# Nanobody variants against an Ig-like domain-containing protein

Target, a chordate Ig-like domain-containing protein: MIFCYIFTGDVRQFSEFYFANEPQDMTVERDVPTMFNCMAIGNPKPTIEWKKDGTFLNLFGEMRRSILNNGSLRFSNIIHNKNEKPDEGLYQCVASVDSLGTIVSRMARLQVACKYISYSSNYGLMLDE

Starting nanobody, numbered sequentially along the chain: EVQLVESGGGVVQPGRSLRLSCAASGFTISSSFMHWVRQAPGKGLEWIGNIYAVGETEYNPSLKSLVTISRDDSTNTLYLQMNSLRAEDTAIYYCARQEGDDYGLGRSATSWGKGTLVTVSS

Predicted complex (target, then binder):
């Protein structure tokens, strides 16, 4: 009796390569830590890189931002002031596997919230005059 | 075990070109963040450039016209081509592998080679 061996082996040659988690838009406060999530599934394990506003982030030697081993982009604190707003923008996770190529995530916007300013009623009326 | 071995350094006359090699083992070079860095005598580290996993390159603006980074995935080797060498290019040249942040503390682990000395002198 001769068994056909092409049945189950064919499925094992198909490689999965996709994002299990993609970054989402977020609004954050300045001076606090935050993180964009990204997880790609593939064999071998995909390499994760990040783009901001269409340009790859080069984090060599940087202490404030890092790409975690799971692929997520972490900020130890968000910088946002009148002189510079380096963290606001559009972010995209980029996953690569040599034999399979490259896939990109959705674009995710980072916005920095304006601090809520509590007004006295007098102060607010004075501004509207 | 991760190893990075630079080679191709030596004494070279000003105006000449030189190609450095970084042989990698224990990991796949195209799946890592790979950088070239140099240190001139008595100076700090100076970043030269990198190659992203997708194959795109980025360079220190002050060196951009003088250097080219490439890799050969079949030999797992990173290259630095340097042209029009000057005396100020005398330095120890390192390749570096930047790893992901295991602890989420905003630090990236880096594996370094031992470096290769390039001396530019007339």
């Amino acid at each position: 009796m001769i068994f056909c061996y092409i049945f189950t082996g064919d499925v094992r040659q198909f490689s999965e390569f996709y994002f299990a988690n993609e970054p989402q838009d977020m609004t954050v406060e300045r001076d606090v830590p935050t993180m964009f999530n990204c997880m790609a599934i593939g064999n071998p394990k995909p390499t994760i890189e990040w783009k901001k506003d269409g340009t790859f982030l080069n984090l060599f030697g940087e202490m404030r931002r890092s790409i975690l081993n799971n692929g997520s982009l972490r900020f130890s604190n968000i910088i946002h002031n009148k002189n510079e707003k380096p963290d606001e923008g559009l972010y995209q996770c980029v996953a690569s596997v040599d034999s399979l190529g490259t896939i990109v995530s959705r674009m995710a916007r980072l916005q920095v919230a304006c601090k809520y300013i509590s007004y006295s009623s007098n102060y607010g009326l004075m501004l509207d005059e | 075990e991760v190893q990075l071995v630079e080679s191709g350094g030596g004494v070279v006359q000003p105006g000449r070109s030189l190609r450095l090699s970084c042989a990698a083992s224990g990991f796949t070079i195209s799946s890592s963040f790979m950088h070239w860095v140099r240190q001139a005598p008595g100076k700090g580290l100076e970043w030269i450039g990198n190659i992203y996993a997708v194959g795109e390159t980025e360079y220190n603006p002050s060196l951009k016209s003088l250097v080219t980074i490439s890799r050969d995935d079949s030999t797992n080797t990173l290259y630095l081509q340097m042209n029009s060498l000057r005396a100020e290019d005398t330095a120890i040249y390192y390749c570096a592998r930047q790893e992901g942040d295991d602890y989420g503390l905003g630090r990236s682990a880096t594996s370094w080679g031992k470096g290769t000395l390039v001396t530019v002198s007339s």

Every structure and binding outcome described here comes from computation, and none has been measured.

## CDR3 and the aromatic contact of CDR2

The first mutant, A96S at the base of CDR3, gives a predicted loss against the starting design, which remains the incumbent. Binder Ala96 lies near target Phe60 without a steady contact, and the serine mutant cannot be placed reliably on the target. A hydroxyl may suit this nonpolar neighborhood poorly, but the contacts do not establish a cause.

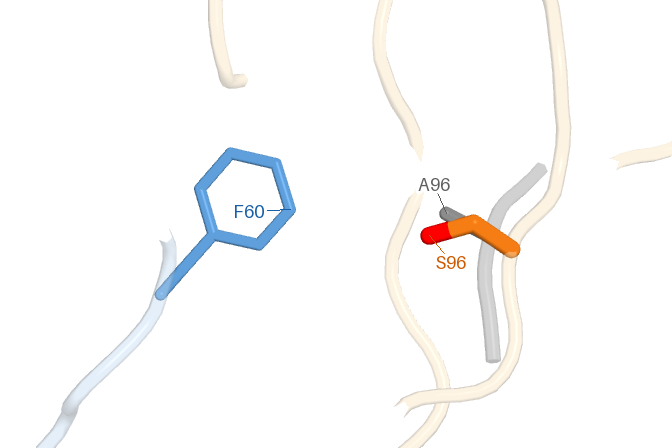
A96S is shown near target Phe60, with the old side chain in gray, the new one in orange and the target in blue. Throughout, dashed lines are the polar contacts of just the one model drawn; the description keeps to bonds found in a majority of the models.

For Y52R/A109S, the predicted effect is strongly negative. In the incumbent, CDR2 Tyr52 rests against target Glu49 and Phe56, while CDR3 Ala109 has no consistent partner. The mutant has no well-defined binding mode. Loss of the aromatic ring is a plausible cause, although the pair does not separate the two edits.

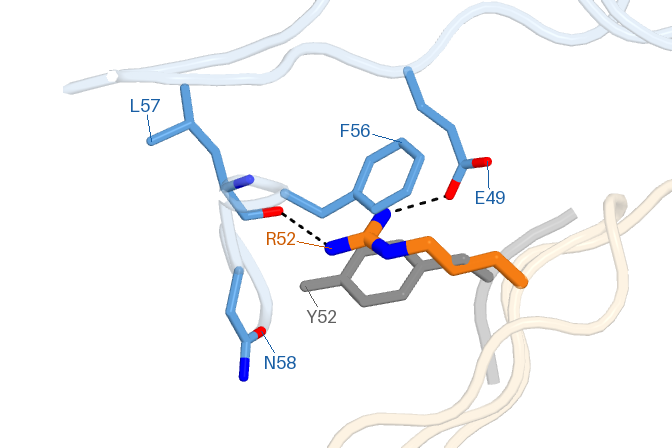
The Y52R edit is shown with target Glu49, Phe56, Leu57 and Asn58.

D102Q, in CDR3, is predicted to be about neutral and is not retained. Binder Asp102 only grazes target Asn69, whereas the longer, uncharged glutamine lies against it. The closer contact brings no evident advantage.

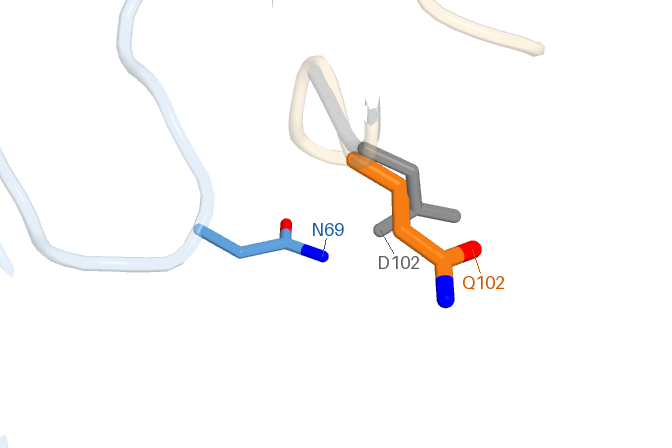
D102Q is shown beside target Asn69.

At the neighboring position, D101E produces a predicted loss. Binder Asp101 hydrogen-bonds to target Ser66, sits against Ser66 and Leu68, and pairs its backbone with that of Ile67. With glutamate, the placement of the nanobody becomes uncertain. Since the charge is unchanged, the extra methylene probably disturbs a closely fitted arrangement along this target strand.

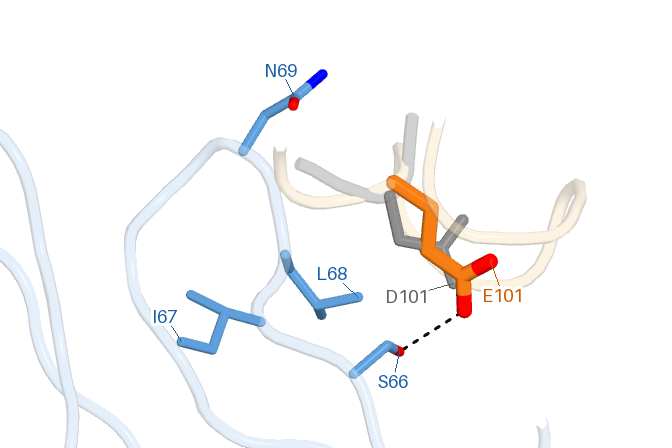
D101E is shown with target Ser66, Ile67, Leu68 and Asn69.

The CDR3 edit L105D yields a predicted gain, and this mutant becomes the incumbent. Binder Leu105 makes only marginal contact with target Arg74, and the aspartate is similarly peripheral to target Met63 and Arg74. An acid may be better suited than a hydrophobic side chain to the vicinity of an arginine, though such faint contacts leave the gain largely unexplained.

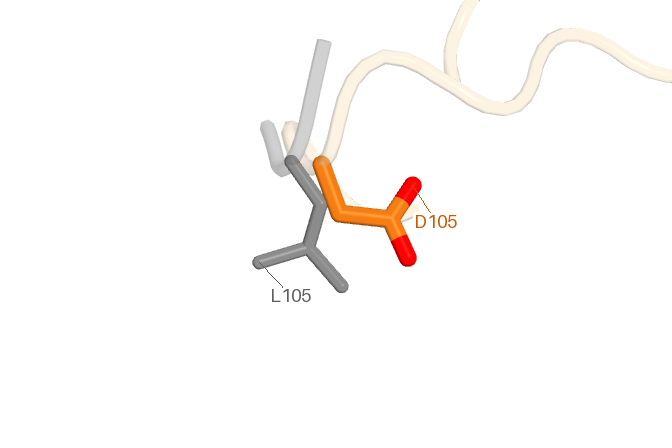
L105D is shown alone, with no target residue near enough to be drawn.

## The loops facing target Phe56 and Ser66

E58N/G106L brings a large predicted loss relative to the new incumbent. CDR2 Glu58 lightly contacts target Phe56 and Asn58, and CDR3 Gly106 skirts target Glu62, Met63, Ser66 and Arg74. No dependable complex emerges for the mutant. Leucine could crowd the target or distort a loop that relies on glycine, but removing the glutamate's charge may also contribute.

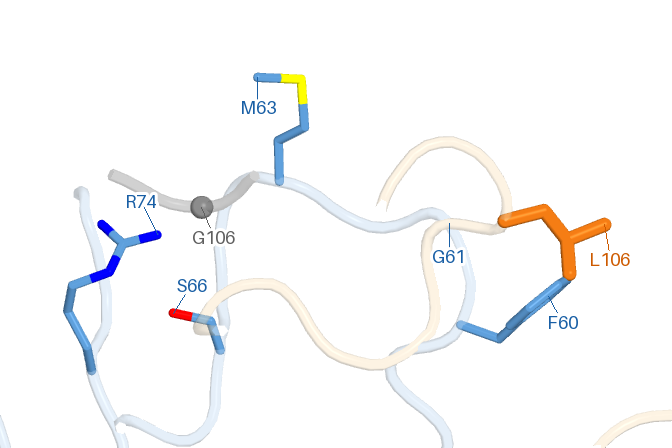
The G106L edit, superimposed on the incumbent's pose, is shown with target Phe60, Gly61, Met63, Ser66 and Arg74.

A53G, in CDR2, has a strongly negative predicted effect. Binder Ala53 nestles against target Thr47 and hydrogen-bonds through its backbone to Glu49, whereas the glycine mutant has no settled position on the target. Removing the methyl group probably costs packing and loosens the backbone that makes this bond.

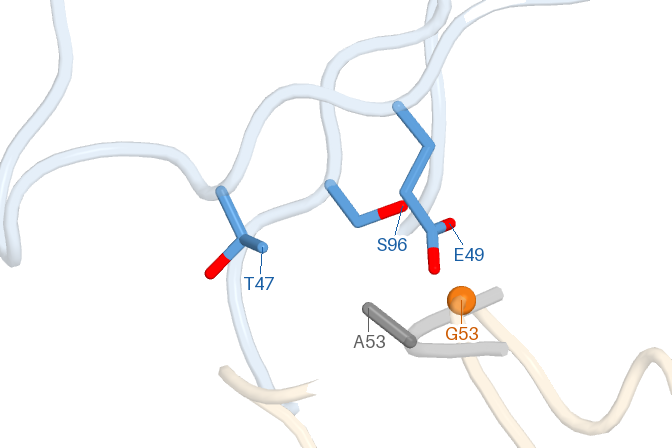
A53G, overlaid on the incumbent's pose, is shown with target Thr47, Glu49 and Ser96.

With E56T, also in CDR2, the predicted loss is large. Binder Glu56 lies along target Phe56, and the model of the threonine mutant is too uncertain to assign contacts. The methylenes of glutamate can cover an aromatic ring, which the shorter, branched threonine may fail to reach.

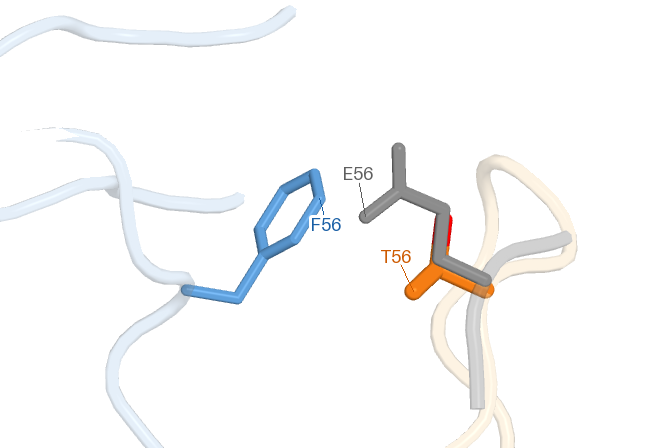
E56T is shown next to target Phe56.

The predicted effect of Y52A is strongly negative. In this incumbent, binder Tyr52 contacts target Glu49, Phe56 and Leu57 and hydrogen-bonds to the Phe56 backbone. Alanine has neither ring nor hydroxyl, and the complex is no longer modelled reliably. Together with the earlier arginine-containing mutant, this suggests that the site favors a broad aromatic side chain.

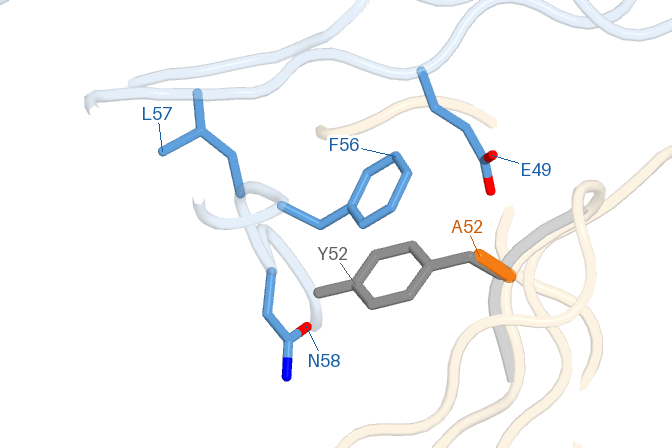
Y52A, placed on the incumbent's pose, is shown with target Glu49, Phe56, Leu57 and Asn58.

D101I, in CDR3, causes a large predicted loss, so the incumbent still carries only L105D. Here binder Asp101 forms a salt bridge with target Arg74 in addition to its contacts with Ser66, Ile67 and Leu68. An isoleucine side chain can supply neither a salt bridge nor a hydrogen bond, and the mutant's binding mode is unresolved. Given the glutamate result, both polarity and length appear to matter.

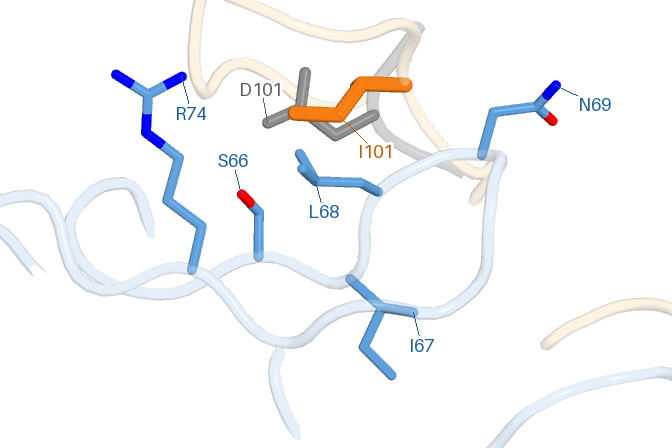
D101I is shown with target Ser66, Ile67, Leu68, Asn69 and Arg74.

## The flanks of CDR3

G100T/R107K gives a large predicted gain, and both edits join L105D in the incumbent. Binder Gly100 only brushes target Ile67 and Asn69, whereas threonine fits against Leu68 and Asn69. Binder Lys107 contacts target Met63 much as the arginine does, and a hydrogen bond from the binder's Gly104 backbone to target Arg74 disappears. The added threonine packing is a plausible source of the gain, but neither edit is tested alone.

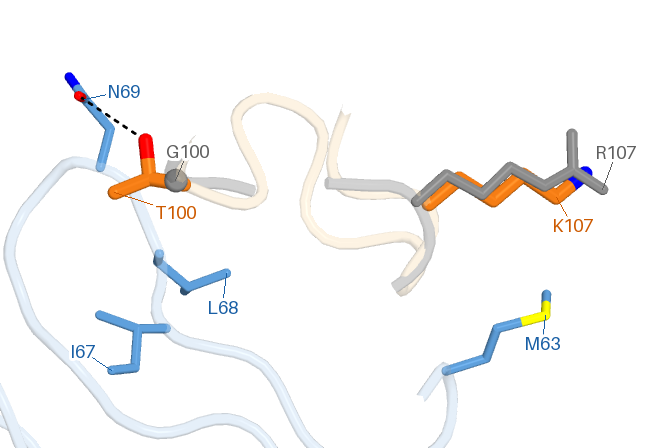
G100T/R107K is shown with target Met63, Ile67, Leu68 and Asn69.

T110V, near the end of CDR3, leaves the prediction essentially unchanged and is not carried forward. Valine replaces the hydroxyl of binder Thr110 with a methyl group and turns a glancing contact with target Phe60 into a fuller one. Binder His35, Val37, Trp47 and Trp112 already surround that ring, so more nonpolar surface may add little.

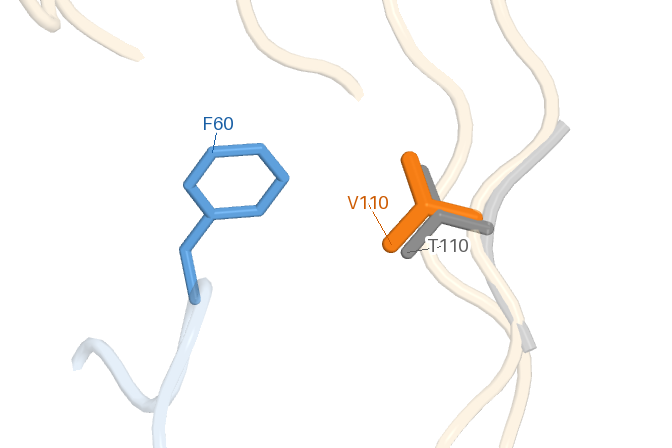
T110V is shown beside target Phe60.

## CDR1 and CDR2 near target Glu49 and Asp98

For F33A, in CDR1, the predicted effect is positive, and the edit enters the incumbent. Binder Phe33 presses against target Glu49 and Ile67, while alanine scarcely reaches Glu49. Hydrogen bonds from binder Ser30 to target Asp98 and from binder Gln98 to the target Leu59 backbone are also lost. These reduced contacts do not account for the gain, although removing a bulky ring might let the adjacent loops settle more comfortably.

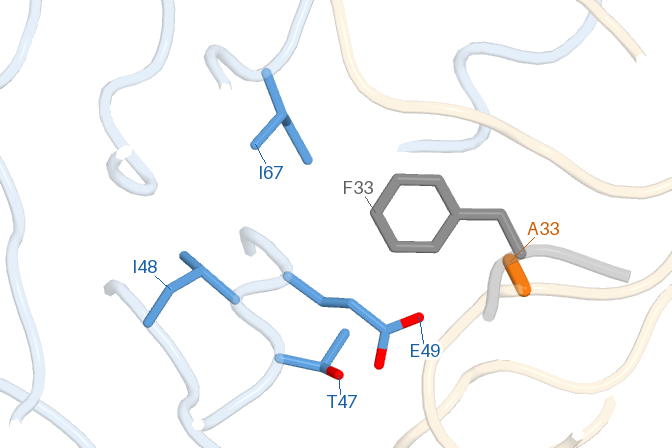
F33A is shown with target Thr47, Ile48, Glu49 and Ile67.

S30N, also in CDR1, has a roughly neutral predicted effect, and serine stays. Binder Ser30 touches target Asp98, and asparagine keeps that contact while adding a hydrogen bond to it. Such a bond may do little more than replace one made with water.

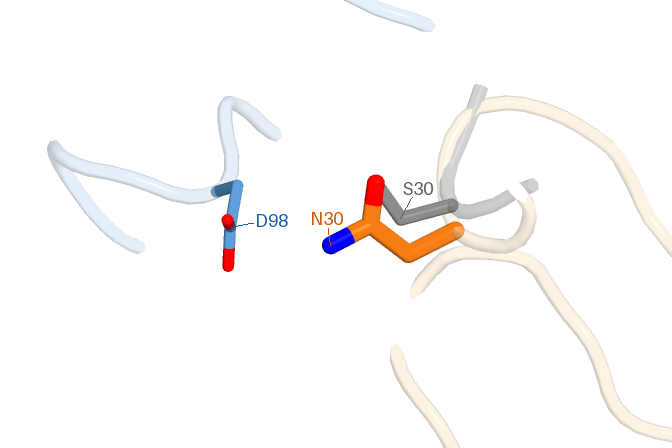
S30N is shown next to target Asp98.

In CDR2, A53N results in a predicted loss. Binder Ala53 now sits against both target Thr47 and Glu49. Asparagine preserves the packing and backbone hydrogen bond with Glu49 and forms a hydrogen bond to Thr47. Binder Ser30 also gains a bond to target Asp98, but the backbone bond from binder Ser31 to target Thr47 is lost. The larger side chain probably shifts a snug fit enough to outweigh the new bonds.

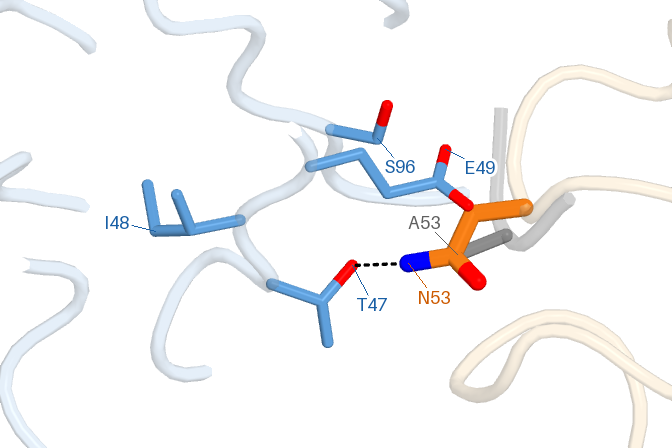
A53N is shown with target Thr47, Ile48, Glu49 and Ser96.

A53P has a negative predicted effect, leaving the incumbent unchanged. Proline still contacts target Thr47 and Glu49, but it has no amide hydrogen, and the backbone bond to Glu49 disappears. So do the backbone bonds from binder Val54 to target Glu49 and from binder Ser31 to target Thr47. A new hydrogen bond from binder Ser30 to target Asp98 and packing of binder Gln98 against target Leu59 apparently do not compensate.

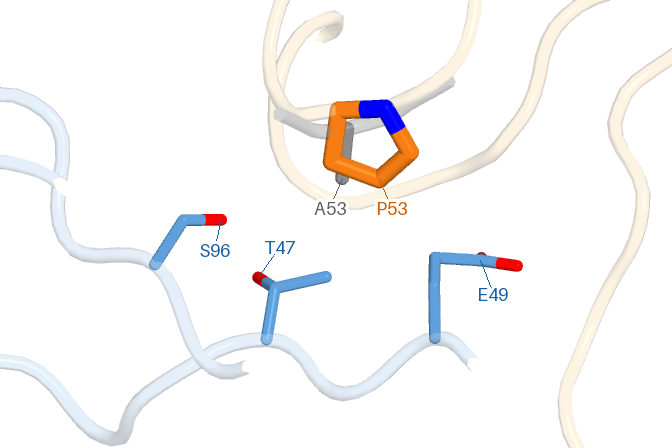
A53P is shown with target Thr47, Glu49 and Ser96.

## The interface as a whole

The best design of the series is F33A/G100T/L105D/R107K, which shows a large predicted gain over the start and a confidently modelled interface.

Final sequence: EVQLVESGGGVVQPGRSLRLSCAASGFTISSSAMHWVRQAPGKGLEWIGNIYAVGETEYNPSLKSLVTISRDDSTNTLYLQMNSLRAEDTAIYYCARQETDDYGDGKSATSWGKGTLVTVSS

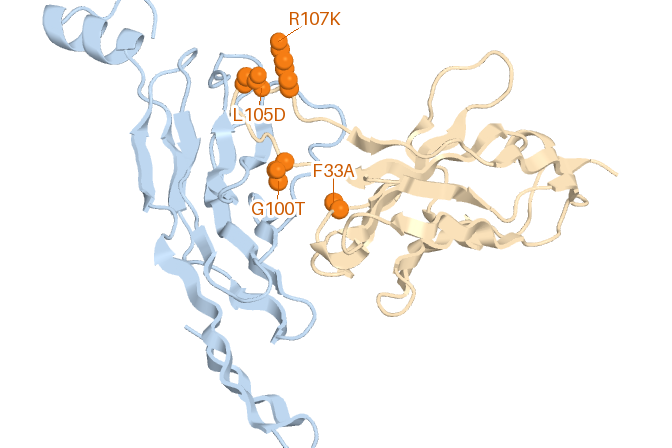
The final complex is shown with the target in pale blue, the binder in pale orange and the side chains that differ from the start as orange spheres.

The predictions favor a binder that engages three patches of this target. Target Phe60 is enclosed by a largely aromatic and nonpolar pocket of binder His35, Val37, Trp47, Ala96, Thr110 and Trp112. Most of these positions are untested, but alanine is preferred to serine at 96.

At target Thr47, Glu49 and Phe56, the predictions favor a CDR2 with tyrosine at 52 and the reach of glutamate at 56. Binder position 53 does best with alanine, which combines a small packing group with a free backbone amide. Along the target strand from Ser66 to Leu68, they favor a short acid at binder position 101, which also pairs with target Arg74. The rest of CDR3 fares better with Asp105 and with Thr100 and Lys107 together, and CDR1 with alanine rather than phenylalanine at 33.

The models argue against removing the binder's ring at 52, placing glycine, asparagine or proline at 53, shortening 56 to threonine, making 101 longer or hydrophobic, and combining Asn58 with Leu106. Extra contacts at binder positions 30, 102 and 110 bring no clear predicted benefit, so preserving the fit of the central contacts appears to matter more than simply adding new ones.